Student: A tryptophan just short of the C-terminus stands out in this site. The target is a Brassica reverse transcriptase zinc-binding domain-containing protein, possibly just one domain: MAESRNHLFFECPYSWNVWTEIAAKCNLSPNQSWDQILLDLQALRCCRPQKLLSILACQCVIYLLWTERNNRLHRQIFRPPDSVTSSVSGTIRSKIAALRDQPRLSSSMFAIWLA

The starting antibody Fv is: VH: QVQLKESGPGLVAPSQSLSITCTVSGFSLTSYNVHWVRQPPGKGLEWLGVIRLDGDTYYNSALMSRVSISKDNSKSQVFLKMKSLQTDDTAMYYCARAGDPYYESFGLFDYWGQGTSVTVSS VL: QAVVTQESALTTSPGETVTLTCRSSTGAITDLDLVNWVQEKPDHLFTGLIGGTSNRLPGVPARFSGSLIGDKAALTITGAQTEDEAIYFCALAIDENLVFGGGTKLTVL

The two are predicted to dock like this:
Amino acid sequence: MAESRNHLFFECPYSWNVWTEIAAKCNLSPNQSWDQILLDLQALRCCRPQKLLSILACQCVIYLLWTERNNRLHRQIFRPPDSVTSSVSGTIRSKIAALRDQPRLSSSMFAIWLA
Amino acid sequence: QVQLKESGPGLVAPSQSLSITCTVSGFSLTSYNVHWVRQPPGKGLEWLGVIRLDGDTYYNSALMSRVSISKDNSKSQVFLKMKSLQTDDTAMYYCARAGDPYYESFGLFDYWGQGTSVTVSS
Amino acid sequence: QAVVTQESALTTSPGETVTLTCRSSTGAITDLDLVNWVQEKPDHLFTGLIGGTSNRLPGVPARFSGSLIGDKAALTITGAQTEDEAIYFCALAIDENLVFGGGTKLTVL
Repeated sequence: MAESRNHLFFECPYSWNVWTEIAAKCNLSPNQSWDQILLDLQALRCCRPQKLLSILACQCVIYLLWTERNNRLHRQIFRPPDSVTSSVSGTIRSKIAALRDQPRLSSSMFAIWLA
Repeated sequence: QVQLKESGPGLVAPSQSLSITCTVSGFSLTSYNVHWVRQPPGKGLEWLGVIRLDGDTYYNSALMSRVSISKDNSKSQVFLKMKSLQTDDTAMYYCARAGDPYYESFGLFDYWGQGTSVTVSS
Repeated sequence: QAVVTQESALTTSPGETVTLTCRSSTGAITDLDLVNWVQEKPDHLFTGLIGGTSNRLPGVPARFSGSLIGDKAALTITGAQTEDEAIYFCALAIDENLVFGGGTKLTVL
């Protein structure tokens, strides 16, 4: 029971709702195939700041969805998609700020994030 | 039709607080970032801050101790609050919608409200 | 404190090509800067023109184009019209702030 939920969680409507909202923020087409999302990231022909932002956003979503799956399985804690999306946005804010030693890249990602 | 409309108090006494409401139509506040910008009389534009579609906020670092932005998505309203007003806070205040984040326009200030005049005077 | 500099005023005639420039005190403007251009017409009528340095926003006439010229961003109006008489602002991100230029008053006579 719990093992079959693990395999299906990343492809359920909950997970796609979170990704769809973040993908729009990162100038990516919504997609309901994680394999296709990874191929699209590798094939991005946008500027480097947009590409980096999109990669960071995807990594953050996967990590936070993995955390949500573990919380559901082990702690019986269920968060709405908006809460996970807010956590993704806060993490992206922190990662942009952490690039302050590369101010041109950080400023570019900041502009994209606020567009 | 995308529309934004600011509504504010007009006249404010020094040291008091300012509240301006931006009412939007033709788009959802859950889909677009909204910026606040002001223009003092006879001067250029100053960015005040932004509220993102997800509710996170960023502020002009010079003003961040005095500025707060919030929104009510269900009422299609964005709120600007500023405290400790002084006469040099006299300006036209605008809200502006950013571009569609799905399209690669990278527009920050695509659509603007008509602005509301705020005068800070005794 | 970063300063974004534009020409104070430029004059052109209907049908002429005019170029407005935008310079940053922090260094050369590159395609990483994602410069925005905004138009202010009389009675505080603001409209976005260009995002991402060169991307014309929806509904903006084709005579407006954005580019890089040397170390500056540029807004070019090819075949200026009398209705293009306005103030034009550039904007870009610097140190987690959005910074506007001082604005260029364009007169079309």

Tutor: Every structure and binding outcome we discuss is computed, not measured. Numbering is sequential along each chain. Binder residues are marked heavy or light; the rest are the target's. Each round modifies the incumbent, the best design so far, and is compared with it.

Student: Heavy Leu108 rests against Leu114 and Ala115, and the light Asp95 backbone hydrogen-bonds to Ser107. What's the predicted effect of heavy p.Leu108Tyr with light p.Asp95Ser?

Tutor: Negative. The tyrosine adds a hydrogen bond to the Ala111 backbone, but the serine only grazes Ser107, and nearby light-chain packing is lost. Those losses may outweigh the gain.

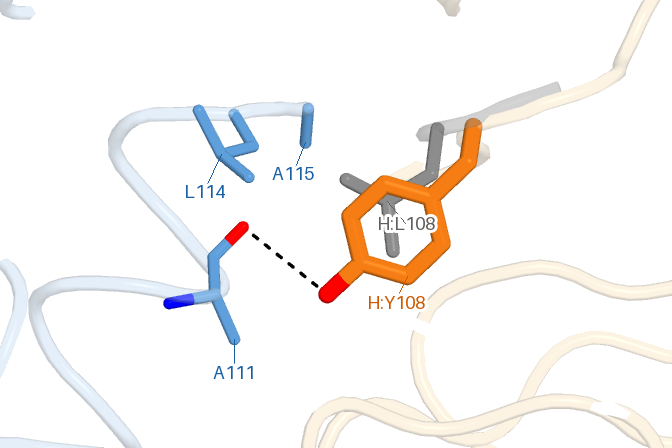
Heavy p.Leu108Tyr beside Ala111, Leu114 and Ala115, with the old side chain gray, the new orange and target residues blue. Each close-up shows one of several predicted models, with close polar atoms joined by dashes; the discussion ignores those that don't recur across predictions.

Student: Heavy Leu53 touches Lys25, while heavy Tyr58 lies against Arg93, Phe110, Trp113 and Leu114 and hydrogen-bonds to that tryptophan. Would heavy p.Leu53Tyr with heavy p.Tyr58Asp compromise the hold?

Tutor: Yes, it is predicted to weaken. No reliable pose emerges, so blaming the loss of that well-connected ring is only an inference.

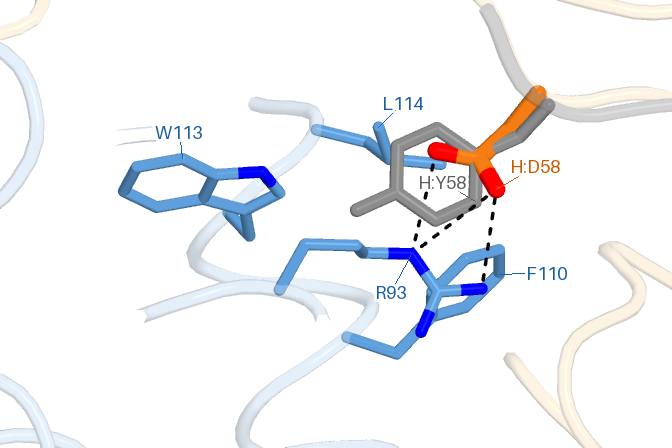
Heavy p.Tyr58Asp with Arg93, Phe110, Trp113 and Leu114.

Student: Heavy Tyr103 has no settled contact, and light Asp95 has its Ser107 bond. Would heavy p.Tyr103Glu with light p.Asp95Tyr bind any differently?

Tutor: Yes, more weakly, by prediction. The glutamate finds no partner, while the new tyrosine keeps the backbone bond and reaches Pro103. These contacts don't explain the decline.

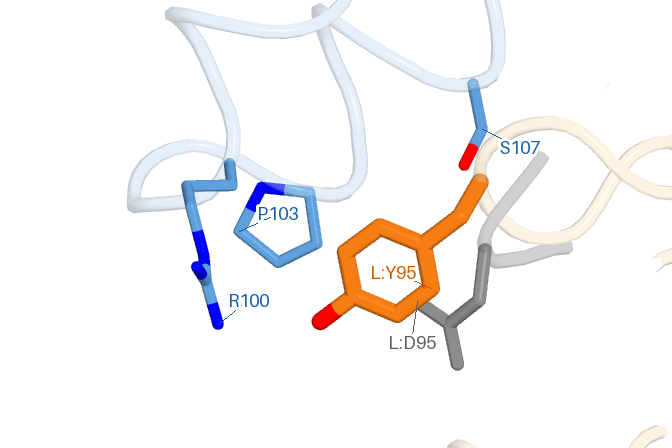
Light p.Asp95Tyr with Arg100, Pro103 and Ser107.

Student: Heavy Glu104 hydrogen-bonds to Asn27; light Leu32 touches Pro49 and bonds to Ser108 through its backbone. Verdict on heavy p.Glu104Arg with light p.Leu32Asp?

Tutor: Predicted beneficial, so this becomes the incumbent. The arginine touches Asn27 without the hydrogen bond, and the aspartate keeps the leucine's contacts. Its negative charge may suit nearby Arg48, though neither swap is tested alone.

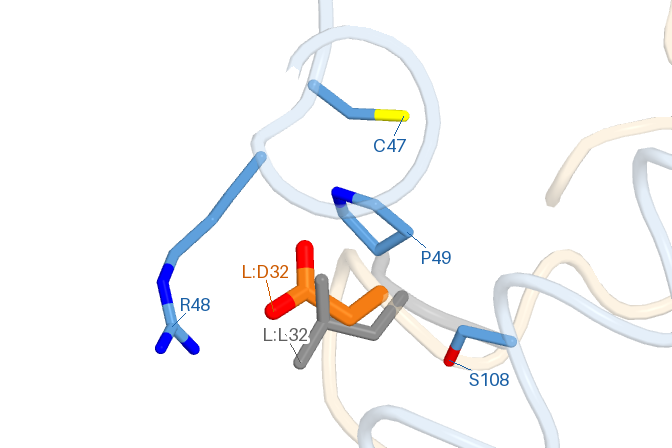
Light p.Leu32Asp with Cys47, Arg48, Pro49 and Ser108.

Student: Heavy Ala98 meets Ala115, and heavy Tyr103 still lacks a partner. How would you categorise heavy p.Ala98Lys with heavy p.Tyr103Ser?

Tutor: Affinity-neutral as modelled, so the incumbent stays. The lysine hydrogen-bonds to Asn27 and the Ile112 and Ala115 backbones; the serine stays unengaged. But the pose shifts, and heavy Asn33 and heavy His35 lose bonds to the target's tail, perhaps cancelling the gain.

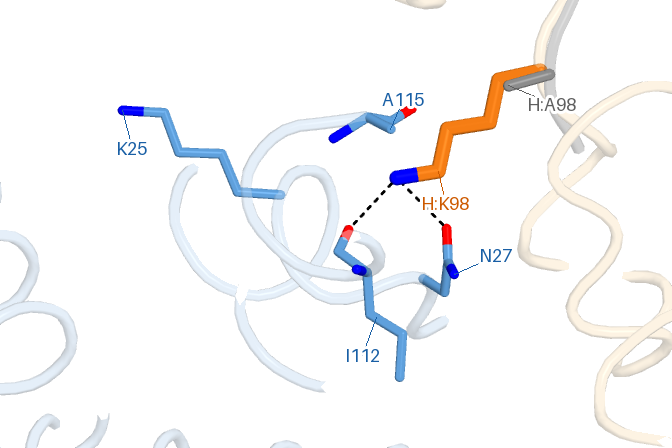
Heavy p.Ala98Lys with Lys25, Asn27, Ile112 and Ala115, the old binder overlaid on the new pose.

Student: Heavy Arg52 bonds to the Trp113 backbone, heavy Tyr102 touches Ala24, and heavy Leu108 meets Leu114 and Ala115. Do heavy p.Arg52Leu, p.Tyr102Gly and p.Leu108Ala make a better binder?

Tutor: No, predicted far worse. In a shifted pose, heavy Leu52 touches Leu114 but cannot supply the hydrogen bond, the glycine skims Asn27 and Ser29, and the alanine has no stable contact. Stripping these side chains together probably removes too much support.

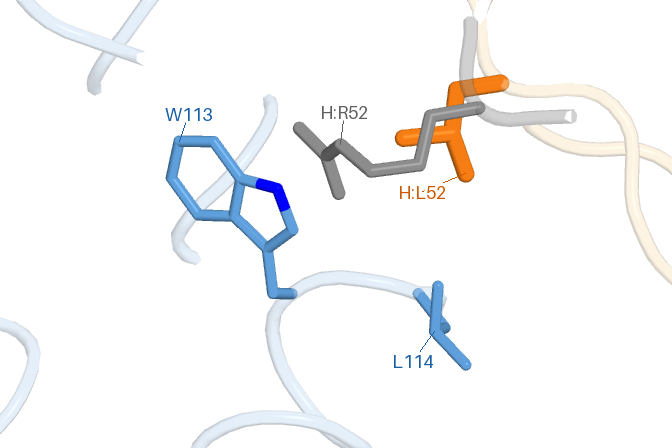
Heavy p.Arg52Leu with Trp113 and Leu114.

Student: Heavy Asp56 forms a salt bridge with Arg93, and light Ile29 brushes Arg104. What's the effect of heavy p.Asp56Tyr with light p.Ile29Leu?

Tutor: Negative, in the prediction. The tyrosine settles against Ser89 and Gly90, while the leucine still only brushes Arg104. Arg93 loses both the bridge and its bond to the heavy Thr57 backbone, a plausible cost.

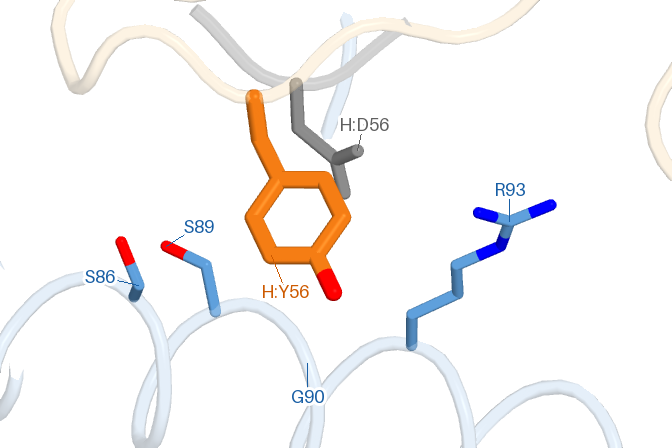
Heavy p.Asp56Tyr with Ser86, Ser89, Gly90 and Arg93.

Student: Heavy Arg52 holds Trp113 and Leu114, and light Ala93 sits against Ser107 and Ala111. Would heavy p.Arg52Glu with light p.Ala93Leu loosen the hold?

Tutor: Yes, a large loss is predicted, with no dependable pose. Glutamate cannot donate a hydrogen bond to a backbone carbonyl, and leucine may crowd the target's helix.

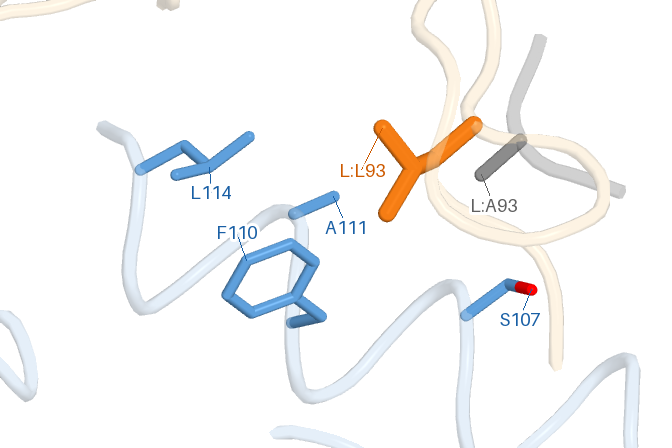
Light p.Ala93Leu with Ser107, Phe110, Ala111 and Leu114.

Student: Heavy Arg52 has those same contacts, heavy Ala98 touches Ala115, and heavy Asp110 has no lasting partner. Would heavy p.Arg52Lys, p.Ala98Lys and p.Asp110Tyr change binding?

Tutor: Yes, it is predicted stronger, and all three carry forward. Heavy Lys52 keeps the Trp113 backbone bond, heavy Lys98 touches Ala115, and the tyrosine stays unengaged. The pose shifts, bringing heavy Trp47 onto Leu114 while some other contacts go. The tail may sit better, but no single swap can take the credit.

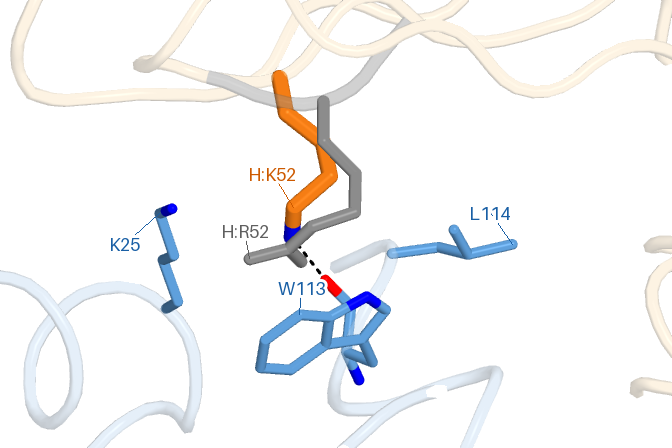
Heavy p.Arg52Lys with Lys25, Trp113 and Leu114.

Student: Heavy His35 hydrogen-bonds to the Leu114 backbone, and heavy Leu108 rests on Ala115. Verdict on heavy p.His35Val with heavy p.Leu108Glu?

Tutor: Strongly detrimental, as computed. Valine loses the bond, and glutamate merely grazes Ala111. A charge probably suits this nonpolar spot poorly.

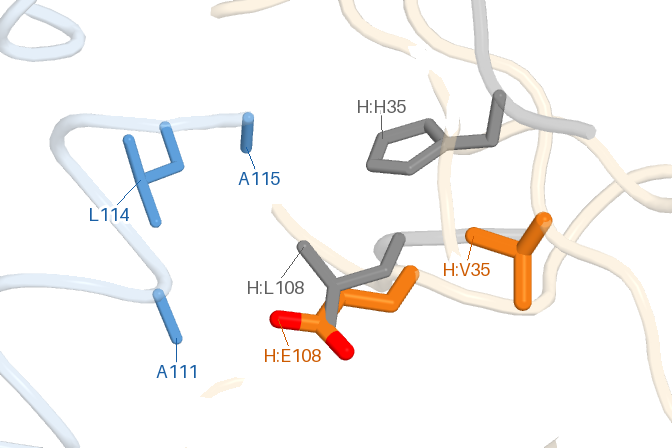
Heavy p.Leu108Glu and p.His35Val with Ala111, Leu114 and Ala115.

Student: Heavy Pro101 just reaches Asn27, and heavy Tyr103 holds nothing steadily. How would you categorise heavy p.Pro101Leu with heavy p.Tyr103Ser?

Tutor: Affinity-enhancing by prediction, giving a new incumbent. The leucine hardly engages, but the backbones of heavy Ser103 and heavy Tyr102 now hydrogen-bond to Asn27. Removing proline may let this CDR-H3 loop resettle. The same serine appeared in a neutral pair, so context seems to matter.

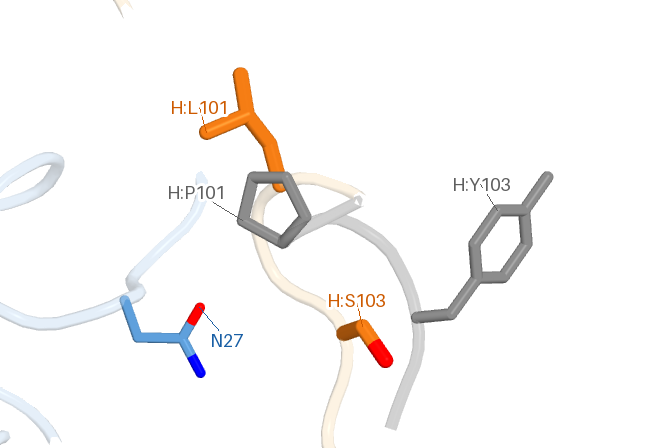
Heavy p.Tyr103Ser and p.Pro101Leu with Asn27.

Student: Light Ala28 skims Arg104; light Ala93 contacts Arg104, Ser107 and Ala111; light Glu96 salt-bridges Arg93 and touches Phe110. Is the variant with light p.Ala28Trp, p.Ala93Thr and p.Glu96Leu better?

Tutor: No, predicted much worse. The tryptophan gains nothing, the threonine retains packing but loses a backbone bond to Arg104, and the leucine keeps only Phe110. The missing polar links may be responsible.

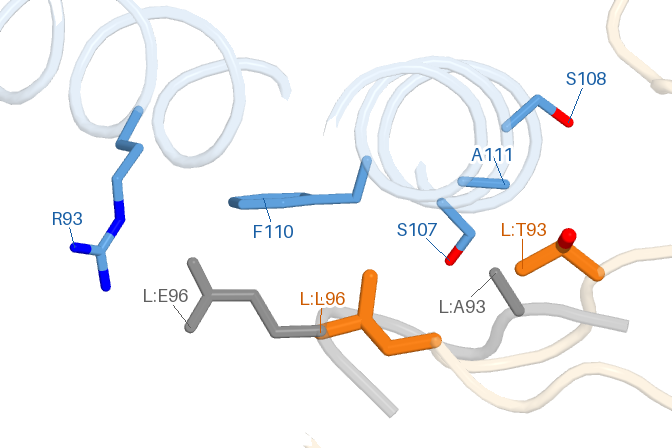
Light p.Ala93Thr and p.Glu96Leu with Arg93, Ser107, Phe110 and Ala111.

Student: Heavy Leu108 lies against Ala115, and light Ile94 grazes Arg104 and Ser107. What's the effect of heavy p.Leu108Gly with light p.Ile94Gly?

Tutor: Sharply negative, as modelled. Heavy Gly108 loses Ala115, light Gly94 only skims Ser107, and heavy Tyr58 lets go of Trp113. Besides removing packing, glycines may slacken both loops.

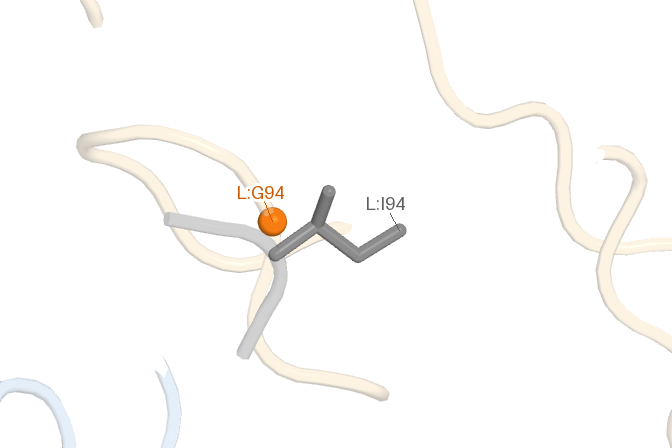
Light p.Ile94Gly, the old binder overlaid on the new pose, with no target residue near enough to draw.

Student: Heavy Tyr102 lies along Asn27 through Pro30, and both it and heavy Ser103 make backbone bonds to Asn27. Would heavy p.Tyr102Gly with heavy p.Ser103Tyr compromise the hold?

Tutor: Yes, a weaker hold is expected. Both still bond to Asn27, and the new tyrosine reaches Leu44, Cys46 and Gln50. That apparently doesn't repay losing the original ring's packing and heavy Phe106's contacts with Cys47 and Gln50.

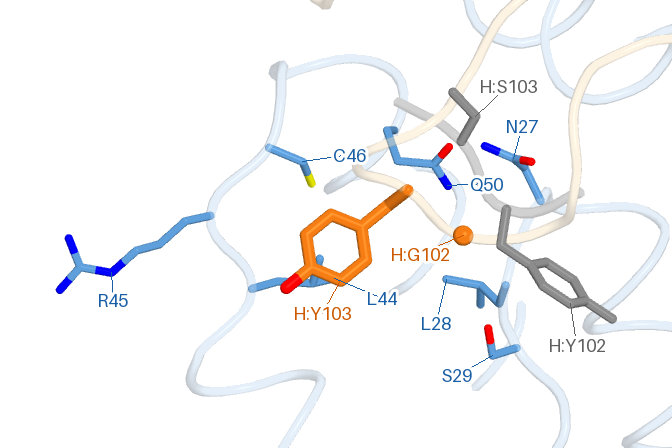
Heavy p.Tyr102Gly and p.Ser103Tyr with Asn27, Leu28, Ser29, Leu44, Cys46 and Gln50.

Student: Heavy Tyr102 covers that same loop, and light Glu96 pairs with Arg93. Would heavy p.Tyr102Ser with light p.Glu96Leu bind differently?

Tutor: Yes, far more weakly in the prediction. The serine has no stable contact, and the leucine meets Ser107 and Phe110 but cannot form a salt bridge. Ring and charge may both matter.

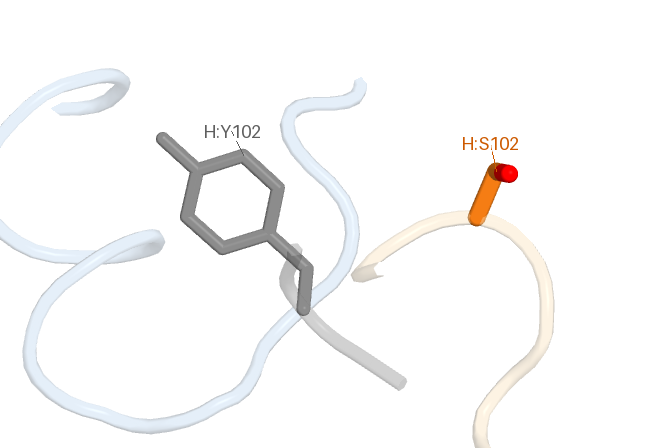
Heavy p.Tyr102Ser, the old binder overlaid on the new pose, with no target residue within drawing range.

Student: Heavy His35 bonds to the Leu114 backbone, heavy Leu108 touches Ala115, and light Thr26 brushes Arg104. Verdict on heavy p.His35Phe, heavy p.Leu108Trp and light p.Thr26Ile?

Tutor: Predicted detrimental. Phenylalanine trades the bond for packing on Leu114, tryptophan keeps Ala115 and bonds to the Ala111 backbone, and isoleucine changes little. Light-chain backbone bonds also rearrange, so the added bulk may disturb the fit.

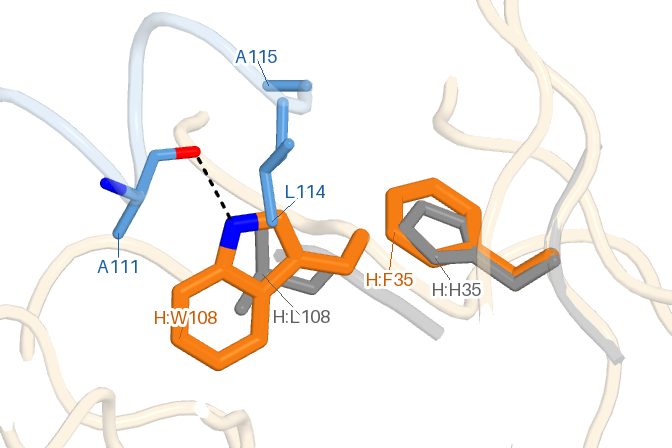
Heavy p.Leu108Trp and p.His35Phe with Ala111, Leu114 and Ala115.

Student: Heavy Tyr58 contacts Arg93, Trp113 and Leu114, heavy Tyr102 covers the Asn27 loop, and light Leu34 meets Ser108 and Ile112. How would you categorise heavy p.Tyr58Glu, heavy p.Tyr102Asn and light p.Leu34Ser?

Tutor: Affinity-reducing, by a large predicted margin. The pose shifts, and the glutamate bridges to Arg93 and touches Phe110 and Leu114, but the asparagine and serine scarcely reach the target. A new salt bridge seemingly cannot replace so much packing.

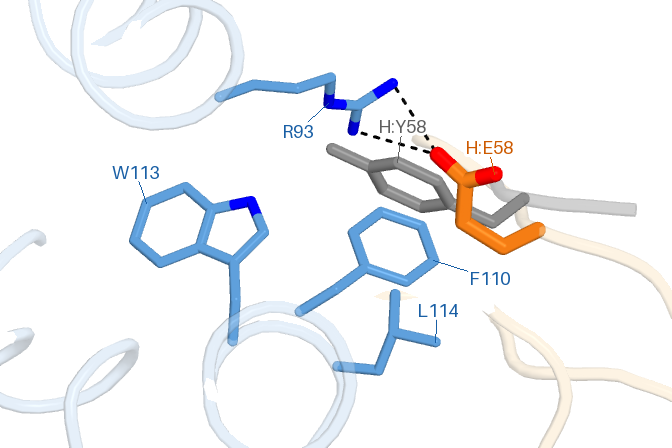
Heavy p.Tyr58Glu with Arg93, Phe110, Trp113 and Leu114.

Student: Which design comes out best overall?

Tutor: The one carrying heavy p.Arg52Lys, p.Ala98Lys, p.Pro101Leu, p.Tyr103Ser, p.Glu104Arg and p.Asp110Tyr, plus light p.Leu32Asp. It is predicted to bind far better than the start, with a confidently modelled interface: VH: QVQLKESGPGLVAPSQSLSITCTVSGFSLTSYNVHWVRQPPGKGLEWLGVIKLDGDTYYNSALMSRVSISKDNSKSQVFLKMKSLQTDDTAMYYCARKGDLYSRSFGLFYYWGQGTSVTVSS VL: QAVVTQESALTTSPGETVTLTCRSSTGAITDDDLVNWVQEKPDHLFTGLIGGTSNRLPGVPARFSGSLIGDKAALTITGAQTEDEAIYFCALAIDENLVFGGGTKLTVL

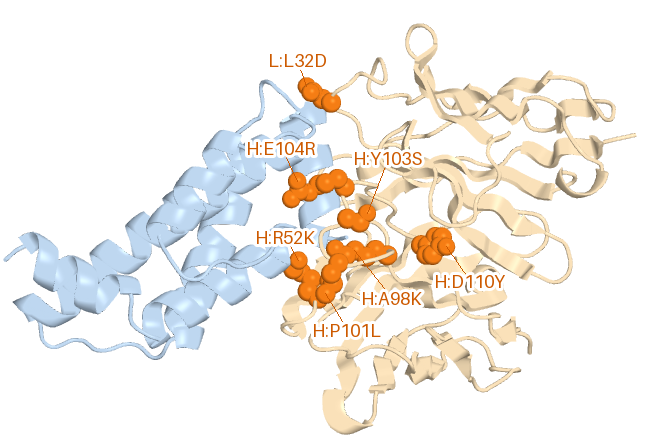
The final complex, target pale blue and binder pale orange, with side chains that differ from the start as orange spheres.

Student: So what does this target want from a binder?

Tutor: Swaps always come in groups here, so individual preferences are inferred. Around Trp113, Leu114 and Ala115, the predictions favor hydrogen-bond donors for the target's backbone, namely heavy Asn33, heavy His35 and lysine or arginine at heavy 52. Beside them they favor an aromatic heavy Tyr58 and a medium-sized nonpolar heavy Leu108. At the Asn27 loop, they favor the ring of heavy Tyr102, flanked by heavy Leu101 and a small heavy Ser103.

Light Asp32, light Asp33 and light Glu96 supply acids for Arg48, Arg104 and Arg93 respectively, while a nonpolar light Leu34 and a small light Ala93 fit against the C-terminal helix. The predictions disfavor shrinking, enlarging or charging heavy Leu108, removing the rings at heavy 58 and 102, losing the donors at heavy 35 and 52, and trading Arg93's acidic partners for hydrophobic bulk.